# Nanobody mutants against a SAF domain-containing protein

The target is a SAF domain-containing protein from Actinomycetota. The site poses a mixed chemical problem: strands carrying small nonpolar side chains, with arginines and acidic residues close by. A binder has to cover the greasy part without leaving the charged part unanswered. No binding was ever measured: the structures are computed, and so is every gain or loss described here.

Target sequence: MGAALLYANLSGAASVIMIKHTVYRDQVISADDLAITSLAAPPGVETVPSERLGDIVGKTALTDLGAGGLLSPQAYGDPVVADGVVRVGLRLEPGRLPNSPLLPGTRIQLVPVAREGTAAPTGASVAAVTASLPQQQTDGSTLIDVTVATDAGERVAQLAAAGQLSIIRLPQAPR

Starting nanobody: EVQLVESGGGVVQPGGSLRLSCVASRITLSDNTVAWYRQTPGNQRDWLATIISDTLKAYADSVKGRFTVSRDNAKNTVYLQMNSLRPEDTALYYCRDRNTGYWGQGTLVTVSS

A model of the two together, with the target as the first chain:
Amino acid sequence: MGAALLYANLSGAASVIMIKHTVYRDQVISADDLAITSLAAPPGVETVPSERLGDIVGKTALTDLGAGGLLSPQAYGDPVVADGVVRVGLRLEPGRLPNSPLLPGTRIQLVPVAREGTAAPTGASVAAVTASLPQQQTDGSTLIDVTVATDAGERVAQLAAAGQLSIIRLPQAPR
Amino acid sequence: EVQLVESGGGVVQPGGSLRLSCVASRITLSDNTVAWYRQTPGNQRDWLATIISDTLKAYADSVKGRFTVSRDNAKNTVYLQMNSLRPEDTALYYCRDRNTGYWGQGTLVTVSS
Repeated sequence: MGAALLYANLSGAASVIMIKHTVYRDQVISADDLAITSLAAPPGVETVPSERLGDIVGKTALTDLGAGGLLSPQAYGDPVVADGVVRVGLRLEPGRLPNSPLLPGTRIQLVPVAREGTAAPTGASVAAVTASLPQQQTDGSTLIDVTVATDAGERVAQLAAAGQLSIIRLPQAPR
Repeated sequence: EVQLVESGGGVVQPGGSLRLSCVASRITLSDNTVAWYRQTPGNQRDWLATIISDTLKAYADSVKGRFTVSRDNAKNTVYLQMNSLRPEDTALYYCRDRNTGYWGQGTLVTVSS
């Protein structure tokens, strides 16, 4: 009895949560994204005990969670509501966004463009960041959420509804 | 443990300038949403500025045109440049990493003649 208890304490192995499928920031964590593994974590590596699984499912990824990594306690939580910005849902016609990847958190510009039968829109391009993965629809349109400054949100929504918006992907910040 | 540390506060005359810094440990701020707030005694924290990227920044009306938020990814630091300071800008200034929800401890700015 005492030897077995001492051995268990010295082994340091614990049941912890790892990431099975990549979860991009701002996306909801599902049970299918997580796995449980048994390991003794290296010094300085924060882990989340497997007992916390029920608390994690349905929470938001607060940073990108790469497949094969261990979940850290600071990497999930309630959705972040940032002051000064709003999230706008866009429905874009074919050809209004680049083929290059638009992972959540991608720096973009929203460019007002003319459409047949309407006056060319006035005003400058709007800086934005993607907030969801593009979802192509059966009619060829693409759904995507973006984050913009609050004072630009209404104009961006109006331009998108009028079919007068295109996306440019910008160079991303270096690591 | 995650920690945000503000610095750069001090005493300055009206019309003067200060640059505040927010340095993070154990997290990377480079792609995070970071915001600046200020607080006077007995009041809630007031939002001032948010940086999402080098191209996407937002400001409260009370500081627009006077304050600028920026980021130096090499130093894992977010800055608040404060120009044309007024006595009503006197407060404790906090940064917050919006992705994790952590706050700094604050740095005091006093604007007086």

Residues are numbered sequentially along each chain, not by an antibody scheme. In the starting model, binder L56 lay against target A127, A128, V129, T147, V148 and A149. Beside it, I52 touched V85 and V129. The side chains of Y37 and T50 hydrogen-bonded to D83, T50 to its backbone, and K64 formed a salt bridge with D151. Each mutant below was built on the running best, which at first was this design.

## I52L

I52, in CDR2, rested against target V85 and V129. This mutant replaced it with leucine. The mutation was predicted to be tolerated, with binding about the same, and the running best stayed as it was. L52 kept both valines and also reached T147. Isoleucine and leucine are equally greasy and nearly equal in size, which probably explains the small effect.

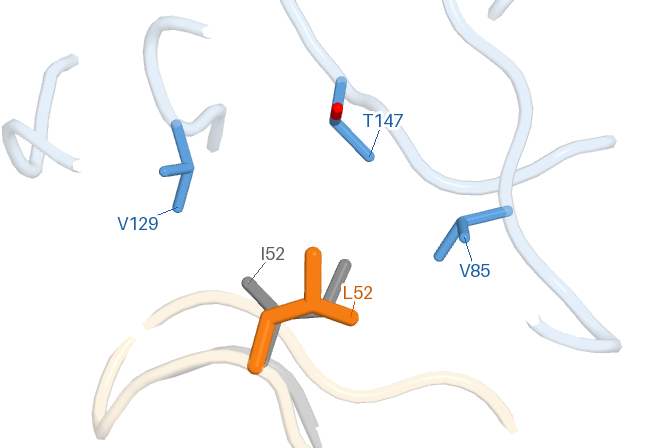
Close-up of I52L near target V85, V129 and T147, with the old side chain in gray, the new one in orange and the target's residues in blue. Dashes in these pictures mark polar contacts in a single prediction; the description keeps to bonds found in a majority of the models.

## D31Y, S53I, A58L, T100L

Four residues changed together. D31 in CDR1 made a hydrogen bond to target R25 through its backbone, S53 touched R107, A58 sat against G84, and T100 in CDR3 only grazed Q74. The combination was predicted to impair binding severely and was dropped. The model could no longer place the binder with confidence, so there are no new contacts to read. All four replacements were bulkier, and crowding is a plausible cause, but no single mutation can be blamed.

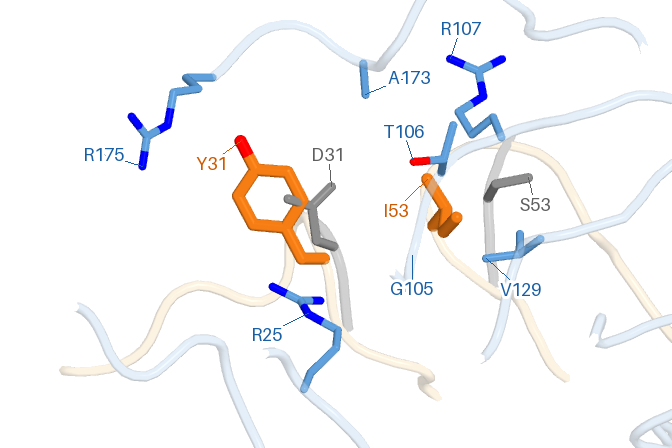
D31Y and S53I laid onto the earlier design's pose, near target R25, R107 and V129.

## D31E, T55L, L56S, T100D

D31 again offered its backbone to R25, T55 brushed A127 and L170, L56 covered the nonpolar patch, and T100 grazed Q74. Together these mutations were computed to be strongly unfavorable, and the running best was kept. The binder settled differently on the target. E31 gained a salt bridge with R107, but S56 now only skimmed A127 and A149, while L55 and D100 found no lasting partner. The loss of greasy cover at position 56 probably mattered, though the mutations were not separated.

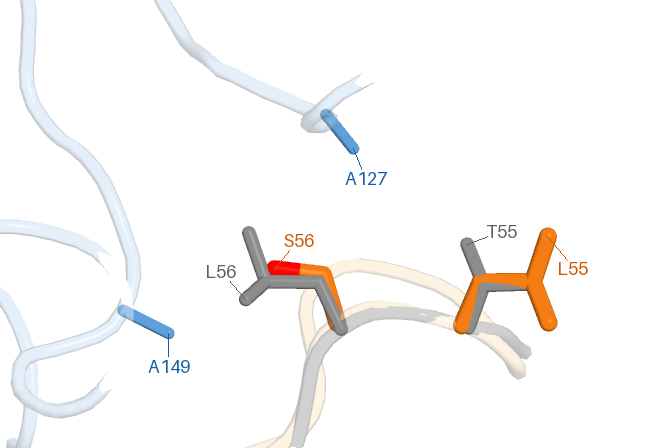
L56S and T55L near target A127 and A149, with the old binder laid onto the new pose.

## D31N, N32L, S53A, A58I

Here D31 had its backbone bond to R25, N32 had no steady contact, S53 touched R107, and A58 lay against G84. The set was predicted to impair binding, less drastically than the two sets before it, and was not carried forward. I58 spread over G84, V85 and A149, and N31 still touched R25, but A53 lost its contact with R107. Alanine has no polar group to offer an arginine, a possible contributor. The extra contacts of I58 did not rescue the mutant.

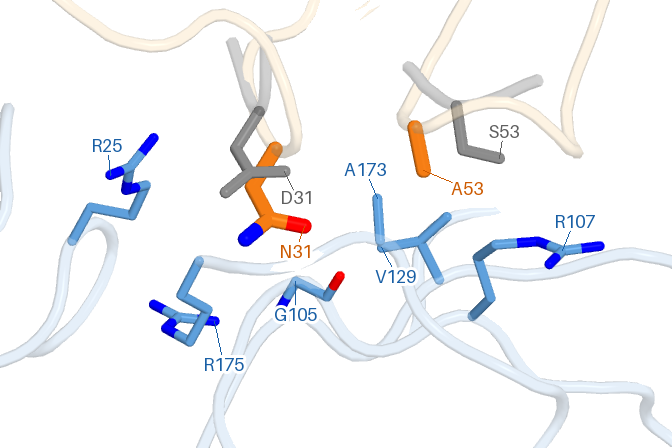
Close-up of D31N and S53A near target R25, G105, R107 and V129.

## N32E, A58K

N32 had no steady partner, while A58 sat against target G84. Giving both positions charged side chains was predicted to be highly damaging, so neither mutation was kept. No reliable placement of the binder emerged. A long, charged lysine probably suits the close contact with G84 poorly, but N32E changed at the same time and may share the blame.

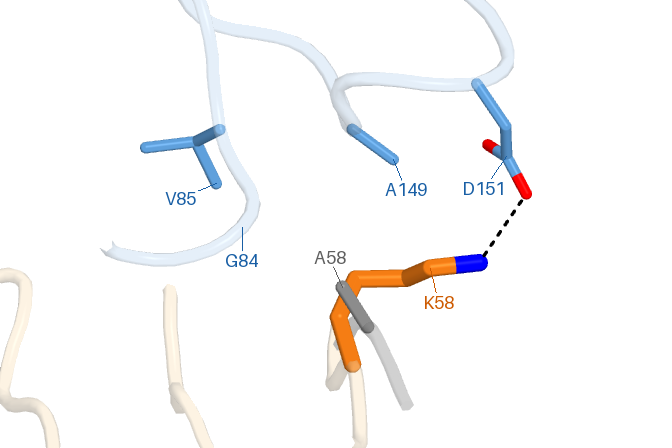
Close-up of A58K near target G84, V85, A149 and D151.

## S53E

S53 touched target R107 with a small, uncharged side chain. This mutant made that one change, to glutamate. It was predicted to improve binding and became the running best. E53 formed salt bridges with both R25 and R107 and also touched V129, while A58 gained contact with A149. A negative charge beside two arginines is the likely reason.

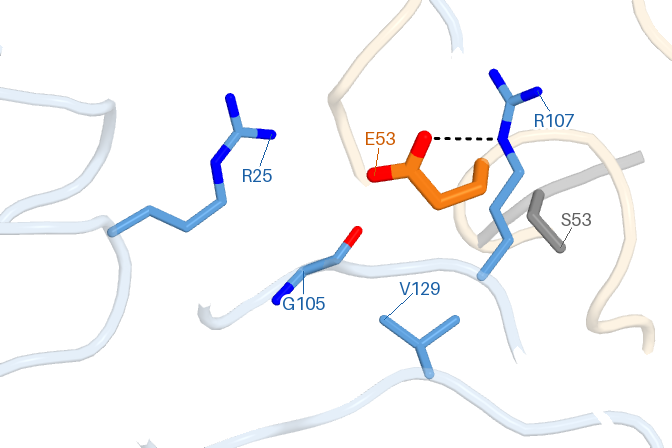
Close-up of S53E near target R25, G105, R107 and V129.

## L56F, K57Y

In the running best, L56 lay against A128, V129, T147 and V148, and K57 brushed A149. Replacing both with aromatic residues was predicted to impair binding by a wide margin, and the running best did not change. F56 actually touched more of the patch, including V85, A127 and A149, but lost T147. Meanwhile E53 lost its salt bridge with R107, and Y57 found no steady contact. The larger ring may have disturbed its neighbors, though this pair cannot show which mutation did the harm.

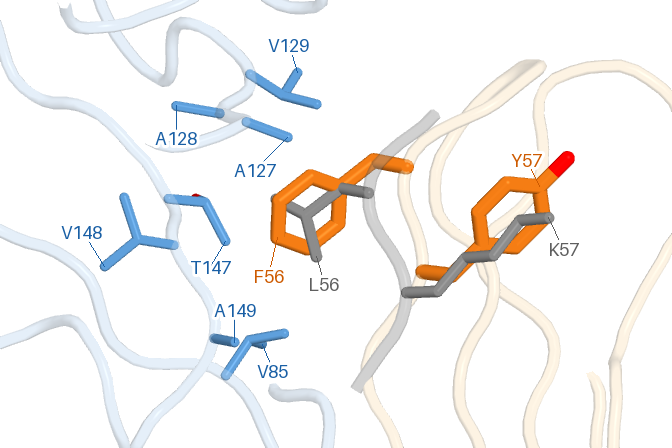
Close-up of L56F and K57Y near target V85, A127, V129, T147 and V148.

## L56F

This mutant kept K57 and changed only L56, which still covered A128, V129, T147 and V148. The single mutation was computed to be very unfavorable, and leucine stayed. So phenylalanine alone was enough to cause a large predicted loss. F56 again touched V85 and A127, while E53 gave up R107 and V129 and A58 gave up G84. Phenylalanine's size, rather than any lack of greasiness, is the likelier problem.

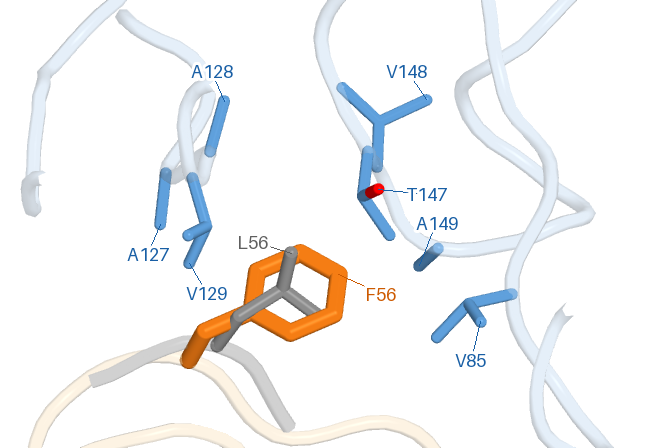
Close-up of L56F near target V85, A127, A128, V129, T147 and V148.

## I52V, E53T

I52 touched V85 and V129, and E53 held its salt bridges with R25 and R107. Both side chains were made smaller. The pair was predicted to be tolerated, with no clear change, and was not adopted. V52 kept only V129, and T53 still touched R107 and V129 but had no charge to offer. Losing two salt bridges at so little predicted cost is not explained by the contacts, and it argues against treating the charge at 53 as indispensable.

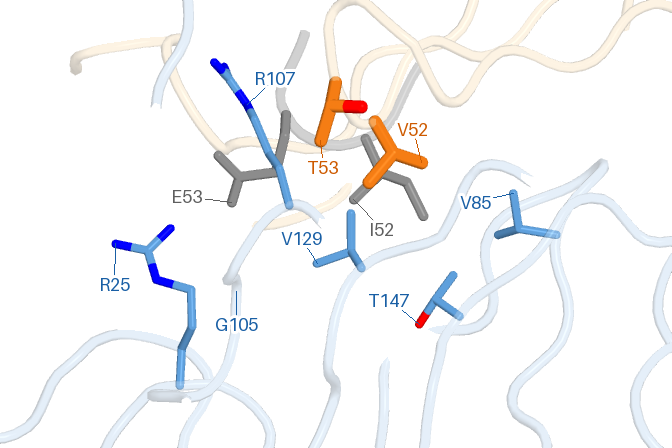
Close-up of E53T and I52V near target R25, V85, R107 and V129.

## T50F, I52V

The side chain of T50 hydrogen-bonded to the backbone of target D83, and I52 touched V85 and V129. The pair was predicted to be severely damaging and was discarded. The binder's placement became uncertain. Since I52V had been tolerated alongside E53T, suspicion falls on T50F: phenylalanine is much bulkier and cannot make threonine's side-chain hydrogen bond. It was not tested alone.

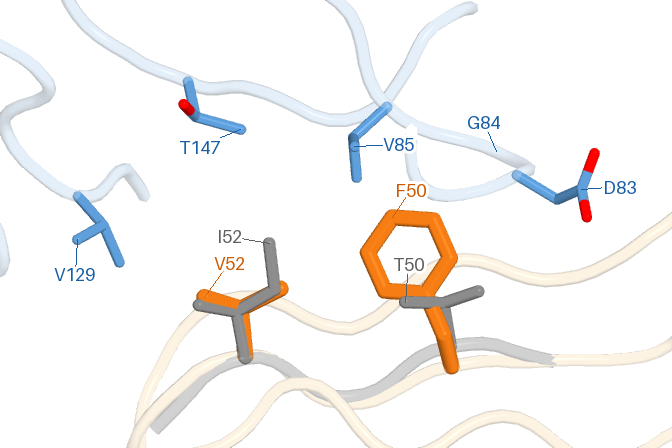
T50F and I52V laid onto the earlier design's pose, near target D83, G84, V85 and V129.

## D54S

In the running best, D54 formed a salt bridge with target R107. Serine took its place as the only mutation. Predicted binding was essentially unchanged, and aspartate was kept. S54 hydrogen-bonded to R107 instead, and L56 picked up A127. A polar side chain still able to engage the arginine probably softened the loss of charge.

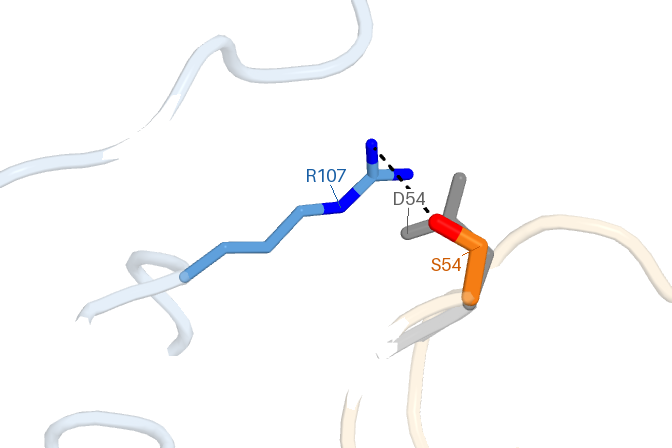
Close-up of D54S near target R107.

## I52M, D54W, T55W, N99V

I52 touched V85 and V129, D54 bridged to R107, T55 brushed R107, A127 and L170, and the side chain of N99 hydrogen-bonded to the backbone of L62. The four mutations together were predicted to be advantageous, and all were carried forward. W55 lay against R107, A127 and L170, and its side chain hydrogen-bonded to the backbone of I108 and A128. W54 covered R107 and A173, M52 reached T147, and V99 only skimmed L62. E53 lost R107 but kept R25. The broad aromatic surface at 55 is a plausible source of the gain, although the mutations were never separated.

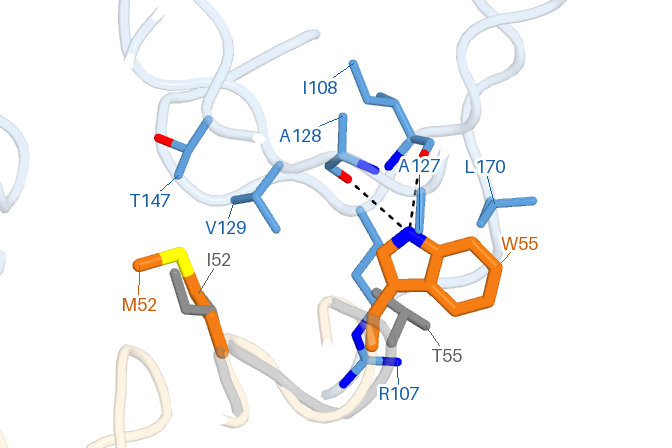
Close-up of T55W and I52M near target R107, I108, A127, V129, T147 and L170.

## W55R, R98L

W55 now had the contacts just described, and R98 in CDR3 formed a salt bridge with target D26 while touching V80. Replacing both was predicted to impair binding heavily, and the running best was retained. The model gave no dependable placement. R55 would bring positive charge near R107, and L98 cannot pair with D26. Either could contribute, and the pair does not tell them apart.

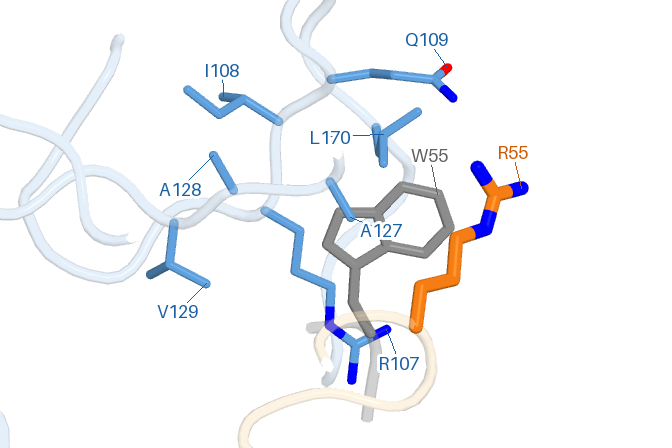
Close-up of W55R near target R107, I108, A127, A128 and L170.

## N32R, M52T, E53D, W54F

N32 skimmed R25, M52 lay against V129 and T147, and W54 covered R107 and A173. E53 bridged to R25, touched G105 and V129, and hydrogen-bonded to R107 through its backbone. The combination was computed to be strongly unfavorable and was rejected. D53 kept the R25 bridge but lost its other contacts, T52 and F54 made only slight ones, and W55 lost both hydrogen bonds. Shorter side chains at 52 and 53 probably reached less of the target, but the four effects remain mixed.

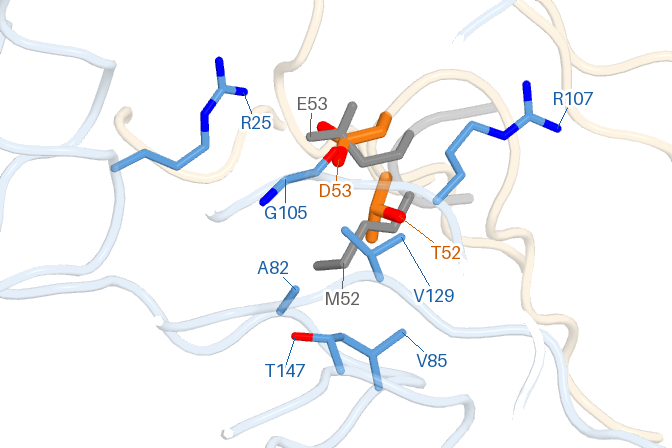
Close-up of E53D and M52T near target R25, V85, G105, R107, V129 and T147.

## N32S, L56S, A58G, R96N

N32 and R96 made only passing contact, with R25 and V80 respectively. L56 covered V85, A127, V129, T147 and V148, and A58 touched G84 and A149. These four mutations were predicted to be very damaging together, so none was kept. Confidence in the binder's placement was lost. Trimming 56 and 58 would strip greasy surface from the center of the interface, the most likely cause, though an unproven one.

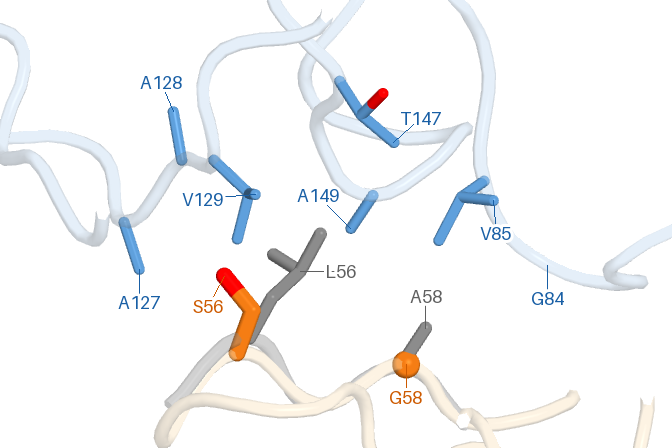
L56S and A58G laid onto the earlier design's pose, near target G84, V85, A127, V129 and A149.

## W54D, G101Q

W54 lay against target R107 and A173, while G101 had no steady contact. The pair returned aspartate to 54 and put glutamine at 101. It was predicted to improve binding and became the running best. D54 only skimmed R107, and Q101 still touched nothing steadily. Elsewhere, the side chain of R98 gained a hydrogen bond to the backbone of L62. The direct contacts do not explain the gain, and neither mutation can claim it alone.

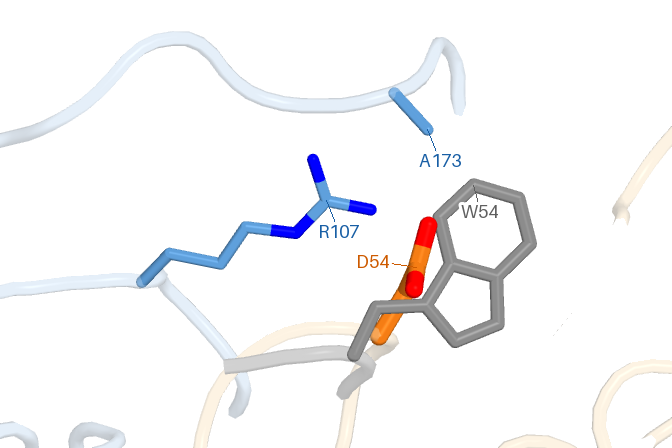
Close-up of W54D near target R107 and A173.

## S30T

S30, in CDR1, merely brushed target T63. Threonine was introduced on its own. The mutation was predicted to be tolerated, leaving binding about level, and serine stayed. T30 made the same light contact, and binder R26 gained a salt bridge with E46 without a clear predicted benefit. One extra methyl group at a lightly used position would be expected to matter little.

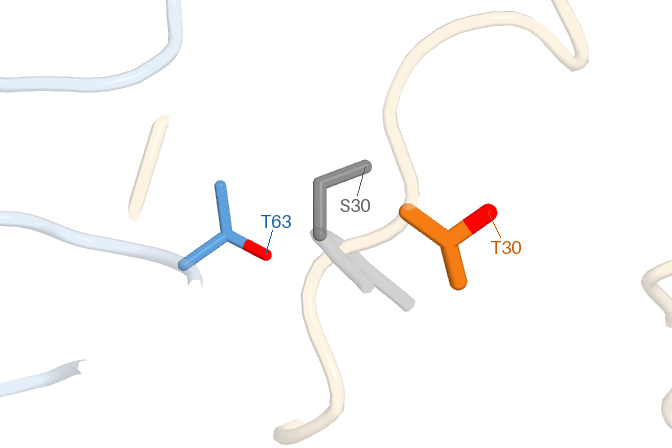
Close-up of S30T near target T63.

## E53Y, L56D

E53 had its salt bridge with R25, its contacts with G105 and V129, and its backbone hydrogen bond to R107. L56 covered V85, A127, V129, T147 and V148. Changing both was predicted to impair binding drastically, and the running best remained in place. The binder shifted on the target. Y53 kept only V129, D56 grazed A127 and A149, and M52 lost V129. A charged side chain in the nonpolar patch is a likely problem, while losing the acid at 53 may have added to it.

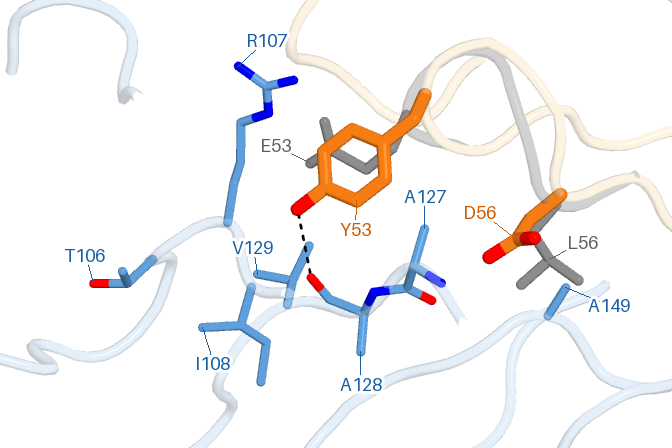
E53Y and L56D near target R107, I108, A127, V129 and A149, with the old binder laid onto the new pose.

## The overall best

The best design was the W54D, G101Q mutant, which also carried I52M, S53E, T55W and N99V. It was predicted to bind far better than the start, with a confidently modelled interface.

Final nanobody: EVQLVESGGGVVQPGGSLRLSCVASRITLSDNTVAWYRQTPGNQRDWLATIMEDWLKAYADSVKGRFTVSRDNAKNTVYLQMNSLRPEDTALYYCRDRVTQYWGQGTLVTVSS

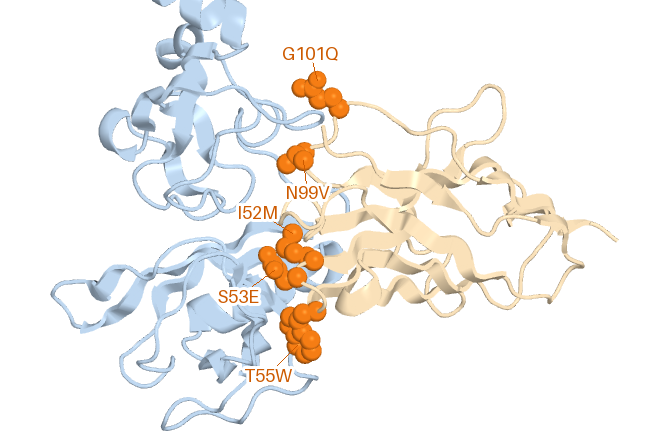
The whole final complex, with the target in pale blue, the binder in pale orange, and side chains that differ from the start as orange spheres.

## What this target wants from a binder

The predictions favor leucine at position 56, against the target's patch of small nonpolar residues. Phenylalanine alone was predicted to be very damaging there, and serine and aspartate appeared only in failing combinations. Next to it, 52 accepts midsized greasy side chains: leucine was neutral, and methionine came with a gain.

Near R25 and R107, glutamate at 53 beat serine in a clean comparison, yet threonine held level when paired with I52V, so the acid looks helpful rather than essential. At 54, aspartate and serine were about equal. Tryptophan at 55 is favored by its contacts and by the company it kept, not by an isolated test.

At the edges, the models favor keeping T50 by D83, K64 by D151, and R98 by D26 and L62. Alanine at 58 is the cautious choice, since larger, charged and smaller replacements all appeared in losing sets. The main things to avoid are oversized or polar side chains at 56 and, more tentatively, bulk at 50 and positive charge at 55.